Student: The target is a Spherulation-specific family 4 protein, or possibly one domain of it: MTGTATATRLLVPLYVHPAVDPAAWQAVAAAGPGTVRAVVLNVADGPGPALEPAFAEASARLAEAGVEVLGYVDTGYGSRPHAQVVAEILNHRDWYGTTGVYFDQAATHPDAVPHYRRLAVAARAAGCATVVLGHGDHPEPAYAEPELSDLLVTFEGTWKSYQDLVLPLWTGHHPAERFCHLVYEVPADRAEATGALIASRRAGVGCAVPGSGANPWDRLPYGLSPTTGPTAQPSAHPTAHLSAHPSAKGRPATPSPSPPTDPECPL

The starting design is a 77-residue minibinder: MTKEEEKEEKRELMREIVRRDVAIVQARRITYKIMRELDPDSPEDKKIRKKAEKILDVLQKLFDEVSKIYDENFKNE

A model of the two together, with the target as the first chain:
Amino acid sequence: MTGTATATRLLVPLYVHPAVDPAAWQAVAAAGPGTVRAVVLNVADGPGPALEPAFAEASARLAEAGVEVLGYVDTGYGSRPHAQVVAEILNHRDWYGTTGVYFDQAATHPDAVPHYRRLAVAARAAGCATVVLGHGDHPEPAYAEPELSDLLVTFEGTWKSYQDLVLPLWTGHHPAERFCHLVYEVPADRAEATGALIASRRAGVGCAVPGSGANPWDRLPYGLSPTTGPTAQPSAHPTAHLSAHPSAKGRPATPSPSPPTDPECPL
Amino acid sequence: MTKEEEKEEKRELMREIVRRDVAIVQARRITYKIMRELDPDSPEDKKIRKKAEKILDVLQKLFDEVSKIYDENFKNE
Repeated sequence: MTGTATATRLLVPLYVHPAVDPAAWQAVAAAGPGTVRAVVLNVADGPGPALEPAFAEASARLAEAGVEVLGYVDTGYGSRPHAQVVAEILNHRDWYGTTGVYFDQAATHPDAVPHYRRLAVAARAAGCATVVLGHGDHPEPAYAEPELSDLLVTFEGTWKSYQDLVLPLWTGHHPAERFCHLVYEVPADRAEATGALIASRRAGVGCAVPGSGANPWDRLPYGLSPTTGPTAQPSAHPTAHLSAHPSAKGRPATPSPSPPTDPECPL
Repeated sequence: MTKEEEKEEKRELMREIVRRDVAIVQARRITYKIMRELDPDSPEDKKIRKKAEKILDVLQKLFDEVSKIYDENFKNE
């Protein structure tokens, strides 16, 4: 890291239980806020039905290290009921001390802009200082209004698909720190080049992970494993050609017809 | 009042309407917490549950009205 203020920082979807991989949580905290822009906390495709003490303790340790913790909330491309989304923001805040929200599966079309404006205002009223829109693709430019978002995730996908990314001209009207690229299935011999590619595409935030399969985010980004080192990561037998989307399926969410025990929102 | 002041007033009204969403959702969360603590086999607790269900119905109607106001006046902002 050499830049004066433009060094790319990591957004870390940390989708592994702290009791299963305590070393990963410790490594992220040790890296600190100069390296880690934020962690995305995802207990159970959201905050889950009740406070889980292991996640609360792990989130508190990140906060003590100065690392921002964002609560993951799916929006189903705008199809999830507004009150349910707001209830999940509040559960993250109350149970885990989150100071921001990561809205997953954010819509990209102009018709949904008012929906996300309403969500962003509600999130800030609920105490979120940071609103991240997880589009996974380039949305309409209006989504970059400061009221709607602090960070837009404009790519989420495999290393192979990342090679073909083309930036819309409008992204040049905003600082690089407004954009985030999340790249998974990155081969170890491509890790450094992928980091450079993210920066060259004017994403001031992002990550490159080796992870694959249904949950590529159970693996740390390259550069965050001090006990194993990024250059020591992959064996000669990686299974890098894997299936589907990260995060619990990566498909458009269907609104939950009713959370079985969701205490806050049957809507 | 200038046109710019009128636009900022409307945006602040929109923010106030959206802030009511948070208050309504908080009230529903509290009501559900109370309901989870009730004994489903207690006749007294069954009466409390019915009152809580009426509260949820009122909160839902209020939420629907806030949503209508937002949609009718601010959806294209």

Where do they meet?

Tutor: Two binder helices lie against a mostly helical target surface. It offers a hydrophobic patch around Val86, Leu90, Val121 and Ala122, bordered by polar residues such as His82, Asp94 and Arg118. All structures and binding outcomes here are computed predictions, not measurements. Each mutant is compared with the baseline, the best design so far. Replacements are always in the binder, and residues numbered above 77 are the target's.

Student: Arg15 touches Val121 and forms a salt bridge with Glu147, while Val66 grazes Arg118. Do tyrosine in place of Arg15 and isoleucine in place of Val66 improve predicted affinity?

Tutor: No, predicted affinity is steady. Tyrosine keeps the Val121 contact without the salt bridge, and isoleucine still only grazes Arg118. Val18 loses touch with Val121. The bridge seems dispensable.

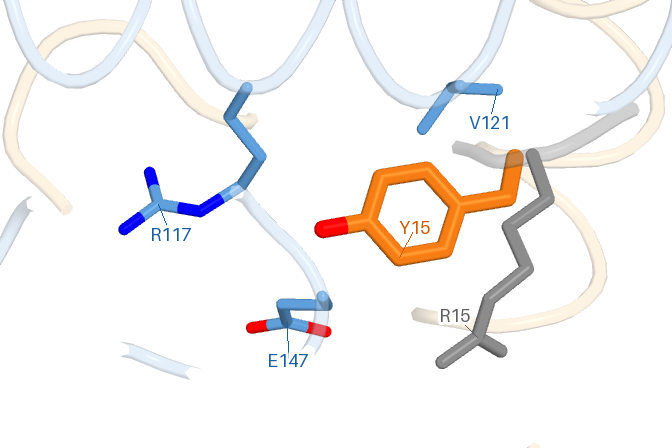
Tyrosine in place of Arg15 near target Arg117, Val121 and Glu147, with the old side chain gray, the new one orange and target residues blue. Each close-up shows one of several predicted models, with close polar atoms joined by dashes; a bond that most other predictions lack is treated as absent in the text.

Student: Arg36 and Asn76 make no lasting target contact. Do lysine in place of Arg36 and glycine in place of Asn76 leave binding unchanged?

Tutor: Yes, essentially unchanged in the prediction. Lysine pairs with Glu264 and glycine brushes Pro114, but a salt bridge to a target loop may be too exposed to add much.

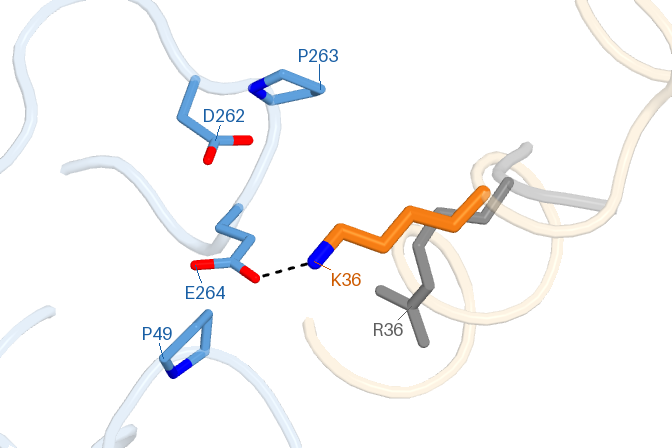
Lysine in place of Arg36, near target Asp262, Pro263 and Glu264.

Student: Arg29 rests on Leu90, hydrogen-bonds to Asn91 and pairs with Asp94, despite the positive Arg93 nearby. Lys75 skims Pro114. What are glycine in place of Arg29 and isoleucine in place of Lys75 likely to do to binding?

Tutor: Likely diminish it. Isoleucine settles against Pro114, but glycine keeps none of arginine's contacts, and Glu77 loses its backbone hydrogen bond to Arg117. Removing arginine is the plausible cause, though it isn't isolated.

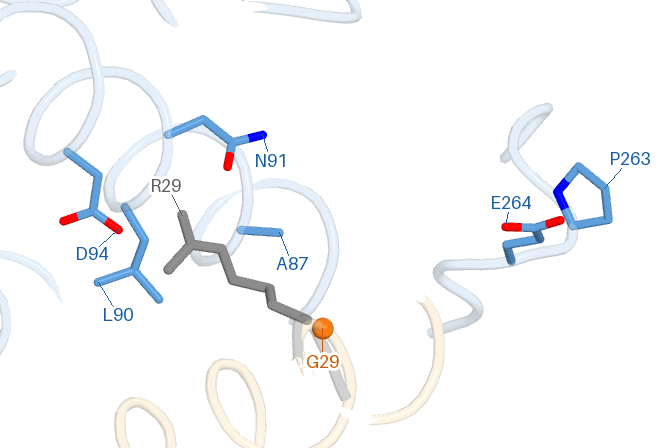
Glycine in place of Arg29, near target Leu90, Asn91 and Asp94.

Student: Met14 has no steady contact, and Val18 sits against Arg118, Val121 and Ala122. Evaluate aspartate in place of Met14, tryptophan in place of Val18 and leucine in place of Arg29: better binder, worse binder, or equivalent?

Tutor: A worse binder, as modelled, and in a different pose. Aspartate makes no steady contact, tryptophan meets Arg117 and Val121, and leucine touches Leu90 and Arg93. Tryptophan's bulk or the loss of arginine's polar bonds could be responsible.

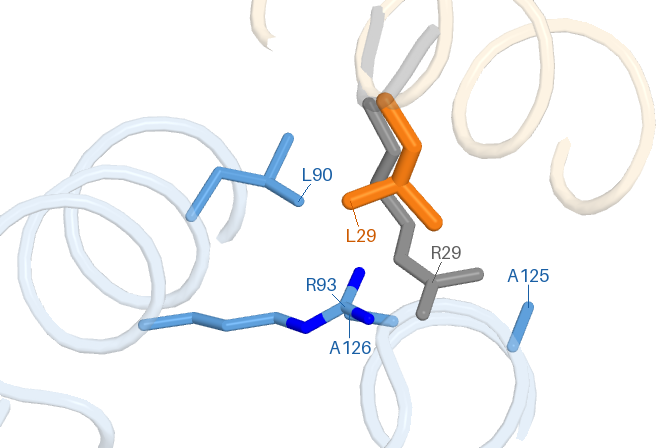
Leucine in place of Arg29 near target Leu90 and Arg93, with the old binder laid onto the new pose.

Student: Val22 nestles among Leu90, Ala122 and Ala125, and Arg28 touches Leu267. Does the mutant with phenylalanine in place of Val22 and lysine in place of Arg28 enhance binding?

Tutor: No, it sharply reduces predicted binding. Lysine keeps Leu267, and phenylalanine reaches Val86, Leu90, Ala125 and Ala126. However, Asp21 loses its hydrogen bond to His82, and Val25 leaves Leu90. The ring probably props the helices apart.

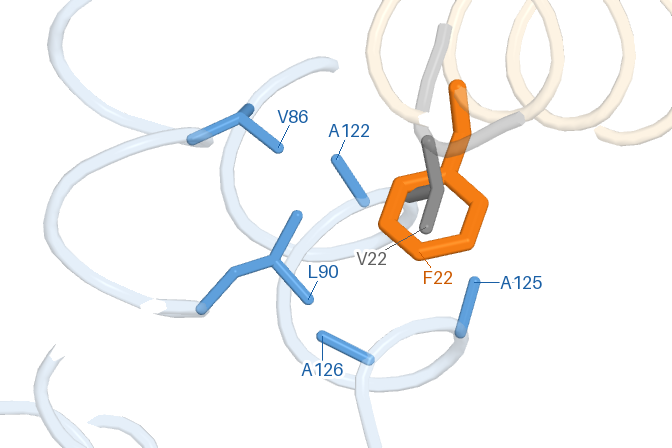
Phenylalanine in place of Val22, among target Val86, Leu90, Ala122, Ala125 and Ala126.

Student: Phe63, on the second helix, lies against His82 and Ala83. Could you estimate whether leucine in place of Phe63, with tyrosine again in place of the salt-bridging Arg15, strengthens, weakens or preserves binding?

Tutor: Preserves it, by this estimate. Tyrosine again holds Val121 without Glu147, and leucine only just reaches Ala83. The phenyl ring's packing apparently contributes little.

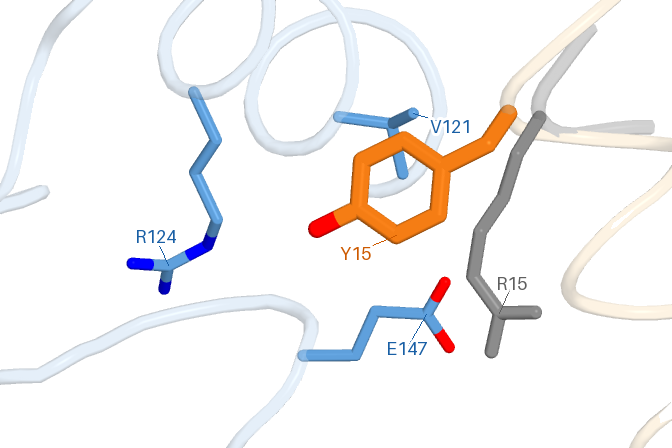
Tyrosine in place of Arg15, near target Val121, Arg124 and Glu147.

Student: Arg11 pairs with Glu147 and lies near the like-charged Arg117. Asp21 touches and hydrogen-bonds to His82 and pairs with Arg118. Do leucine in place of Arg11 and asparagine in place of Asp21 improve affinity?

Tutor: No, predicted affinity drops steeply, and the binder can't be placed with confidence, so there are no new contacts to describe. Both replacements remove a charge. I suspect Asp21 matters more, since it engages two target residues, but that is inference.

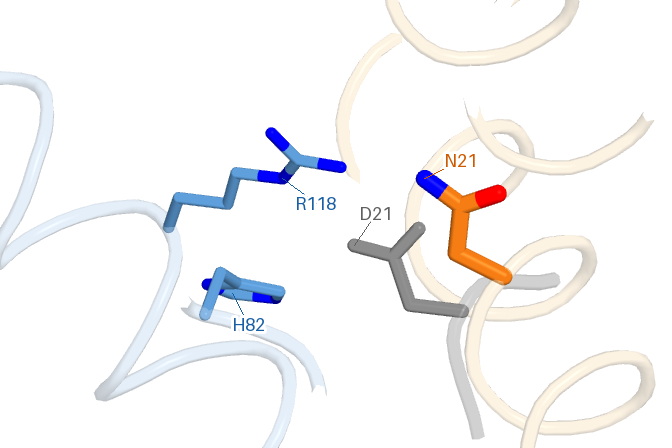
Asparagine in place of Asp21 near target His82 and Arg118, with the mutant laid onto the earlier pose.

Student: Gln60 grazes Leu267, and Phe63 rests on His82 and Ala83. Do glutamate in place of Gln60 and tyrosine in place of Phe63 leave binding unchanged?

Tutor: No, predicted binding goes up, and this becomes the baseline. Tyrosine keeps the packing and hydrogen-bonds to His82, while Asp21 gives up its own hydrogen bond there. Glutamate has no steady contact. The added hydroxyl may suit His82, though either replacement could contribute.

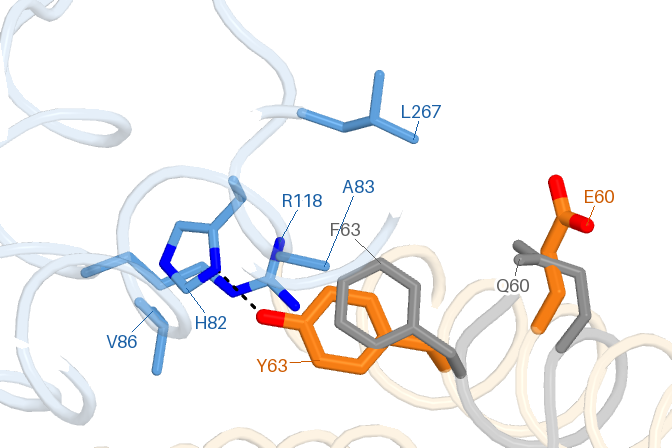
Tyrosine in place of Phe63 and glutamate in place of Gln60, near target His82, Ala83 and Leu267.

Student: Glu77, at the binder's end, hydrogen-bonds to Arg117 through its backbone. What's leucine in place of Glu77 likely to do to binding?

Tutor: Likely enhance it, so leucine joins the baseline. The backbone bond remains. Elsewhere, Met14 gains contact with Val121, Val18 with Arg118 and Val22 with Ala125, while Gln26 leaves Leu90. The first helix may seat better, but leucine's own contacts don't explain why.

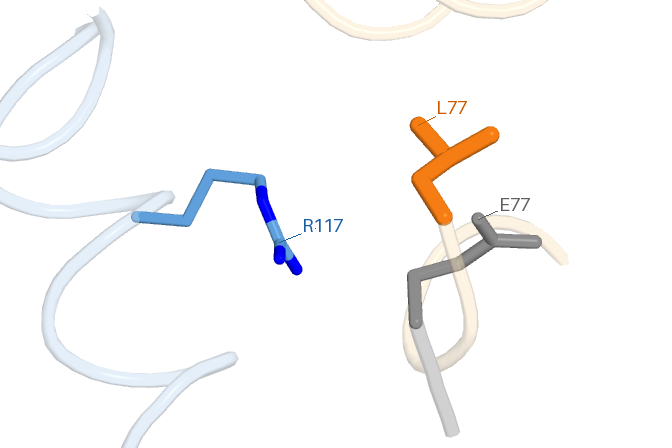
Leucine in place of Glu77, beside target Arg117.

Student: Arg29 still engages Leu90, Asn91 and Asp94, and Leu77 has that backbone bond. Evaluate tyrosine in place of Arg29 with methionine in place of Leu77: better, worse, or equivalent?

Tutor: A much worse binder, by prediction. Methionine keeps the backbone bond, but tyrosine scarcely reaches Asn91, and Val22 loses Ala125. Glycine, leucine and tyrosine at 29 all accompany losses. None comes alone, but together they suggest this spot needs arginine's reach and charge.

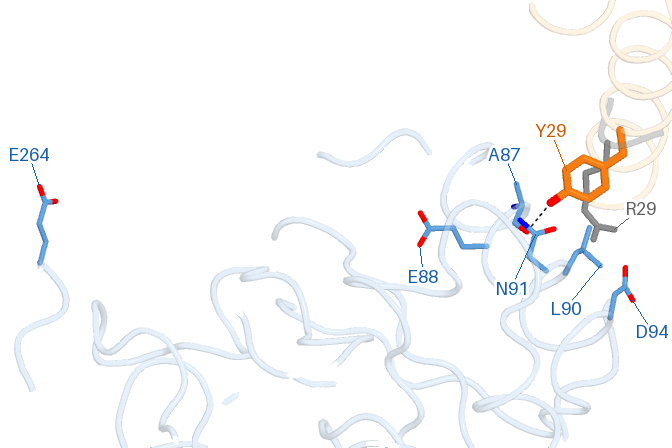
Tyrosine in place of Arg29, near target Leu90, Asn91 and Asp94.

Student: Ser67 hydrogen-bonds to Arg118. Does threonine in place of Ser67 enhance binding?

Tutor: No, modelled binding is about the same. Threonine makes the same bond, presumably because it also carries a hydroxyl. The baseline keeps serine.

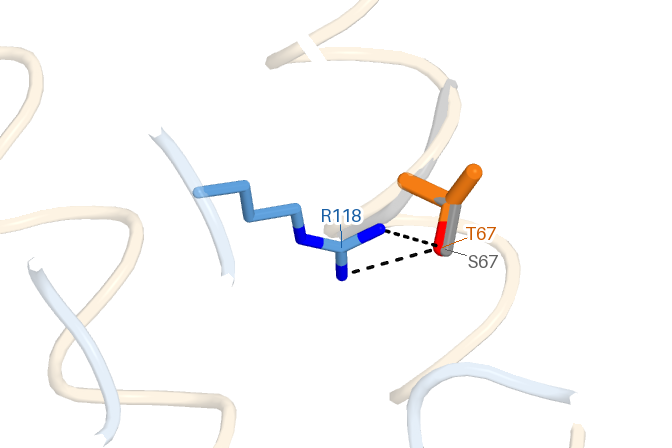
Threonine in place of Ser67, beside target Arg118.

Student: Tyr32 currently leans on Glu264. Would you estimate that aspartate in place of Tyr32 strengthens, weakens or preserves binding?

Tutor: Preserves it, by this estimate. Aspartate makes no lasting contact, so the ring's hold on the target's tail seems to count for little.

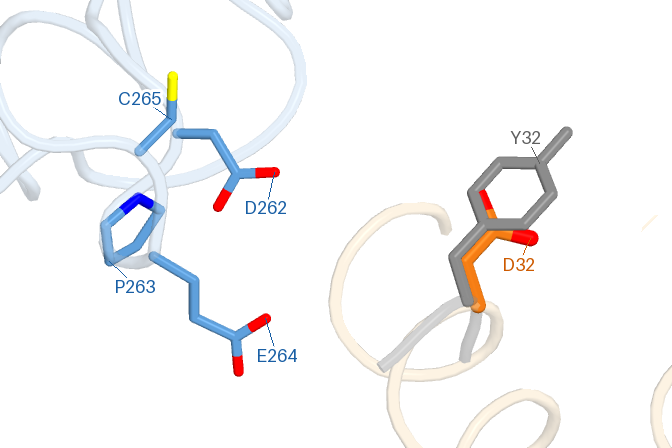
Aspartate in place of Tyr32, near target Asp262, Pro263, Glu264 and Cys265.

Student: Arg11 now pairs with both Glu145 and Glu147, still close to Arg117. Does lysine in place of Arg11 improve affinity?

Tutor: No, computed affinity is steady, although lysine keeps neither salt bridge. Escaping Arg117's repulsion may offset the loss. This adds to the suspicion that Asp21 explains the earlier steep drop, though lysine retains a charge that leucine lacks.

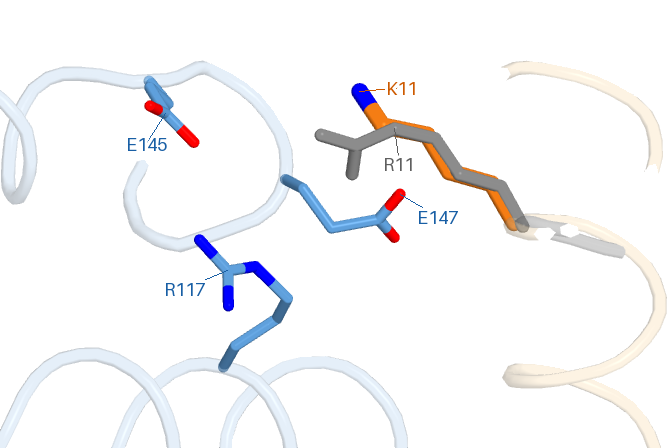
Lysine in place of Arg11, near target Arg117, Glu145 and Glu147.

Student: Val18 touches Arg118, Val121 and Ala122, and Lys33 has no steady partner. Tyr70 lies on Pro114 and Arg118 and hydrogen-bonds to Pro114's backbone. Do proline in place of Val18, arginine in place of Lys33 and tryptophan in place of Tyr70 leave binding unchanged?

Tutor: Yes, about unchanged as modelled. Proline keeps Val121 and Ala122, and arginine bonds to Cys265's backbone. Tryptophan retains the Pro114 bond and covers Arg117, Arg118 and Val121. Gln26 regains Leu90, while Arg11 loses its salt bridges. Gains may cancel costs, including proline's tendency to strain helices.

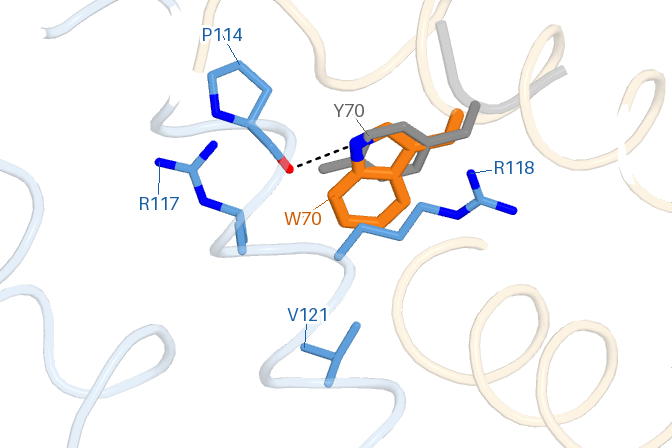
Tryptophan in place of Tyr70, near target Pro114, Arg117, Arg118 and Val121.

Student: Val18 still has those three contacts, Ile30 has no steady one, and Ser67 bonds to Arg118. What are glycine in place of Val18, glutamate in place of Ile30 and threonine in place of Ser67 likely to do?

Tutor: Likely enhance binding, and all three enter the baseline. Glycine just brushes Val121, Ala122 and Ala125, glutamate has no steady partner, and threonine keeps its bond. Arg11 moves away from Arg117 and Glu145, and Arg15 from Val121. Threonine alone is neutral, so the gain may come from less bulk at 18 or a more polar surface at 30. The contacts don't settle it.

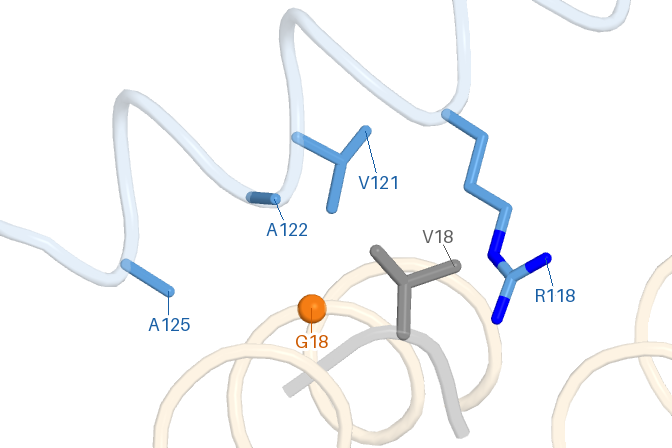
Glycine in place of Val18, facing target Arg118, Val121, Ala122 and Ala125.

Student: Gly18 makes only those light contacts. Evaluate alanine in place of Gly18: better, worse, or equivalent?

Tutor: Equivalent in the prediction, so glycine stays. Alanine's methyl rests on Val121 and Ala122, suggesting there is room for a small side chain but little need for one.

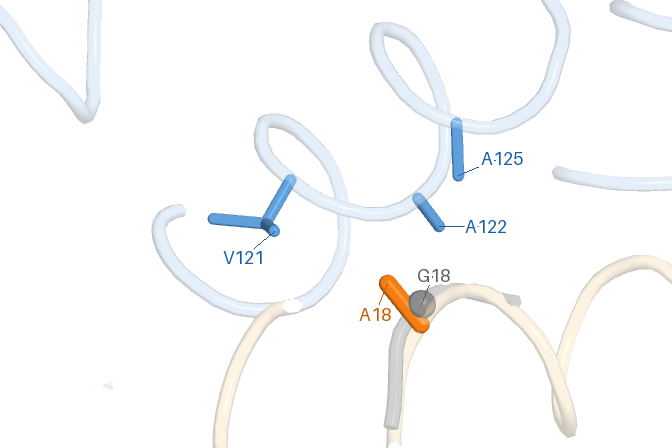
Alanine in place of Gly18, facing target Val121, Ala122 and Ala125.

Student: Val25 fits against Ala83, Val86, Ala87 and Leu90, and Tyr32 now touches Cys265. Does the mutant with tyrosine in place of Val25 and methionine in place of Tyr32 enhance binding?

Tutor: No, it greatly reduces predicted binding. The new tyrosine hydrogen-bonds to His82 and lies on His82, Ala83 and Val86, while methionine has no steady contact. Val22 loses Leu90, and Tyr63 trades Ala83 for Arg118. Since position 32 tolerates losing its contact, crowding at 25 is the likelier cause.

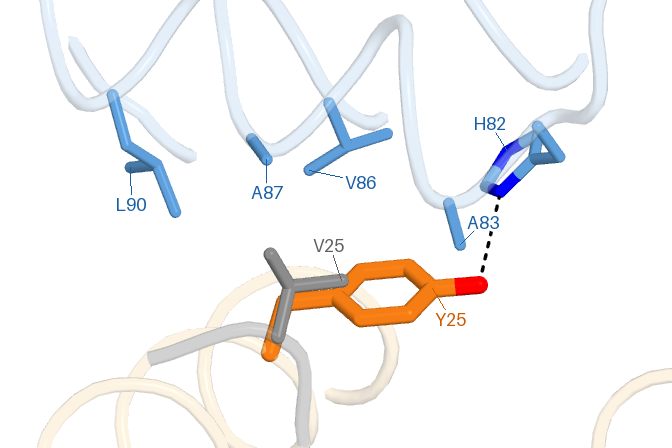
Tyrosine in place of Val25, among target His82, Ala83, Val86, Ala87 and Leu90.

Student: Which design is best overall?

Tutor: The one carrying Gly18, Glu30, Glu60, Tyr63, Thr67 and Leu77, which is predicted to bind far better than the start, with a confidently modelled interface: MTKEEEKEEKRELMREIGRRDVAIVQARRETYKIMRELDPDSPEDKKIRKKAEKILDVLEKLYDEVTKIYDENFKNL

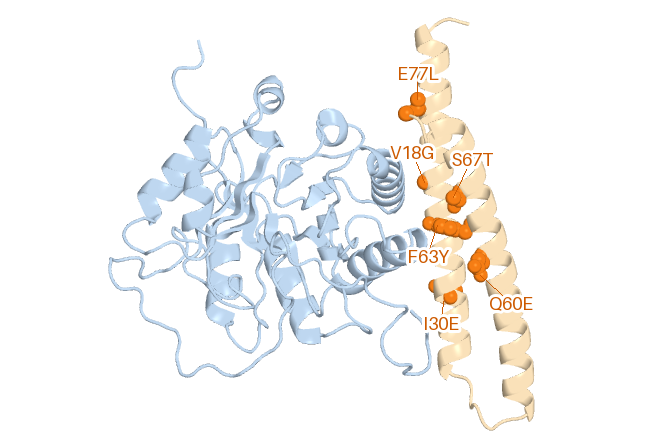
The final complex, with the target pale blue, the binder pale orange and side chains that differ from the start as orange spheres.

Student: So what does this target want from a binder?

Tutor: The predictions favor compact hydrophobic side chains at binder positions 22 and 25, where valines cover the patch around Leu90, and something small at 18, facing Val121 and Ala122. Around that core, they favor Arg29 reaching Asn91 and Asp94, and Asp21 pairing with Arg118. On the second helix, tyrosine at 63 suits His82, serine or threonine at 67 bonds to Arg118, and tyrosine or tryptophan at 70 bonds to Pro114's backbone. Leucine is preferred to glutamate at 77.

They argue against large rings at 22 and 25 and against removing the charges at 21 and 29, though each warning comes from combined replacements. Contacts with Glu145, Glu147 and the target's tail appear to offer little.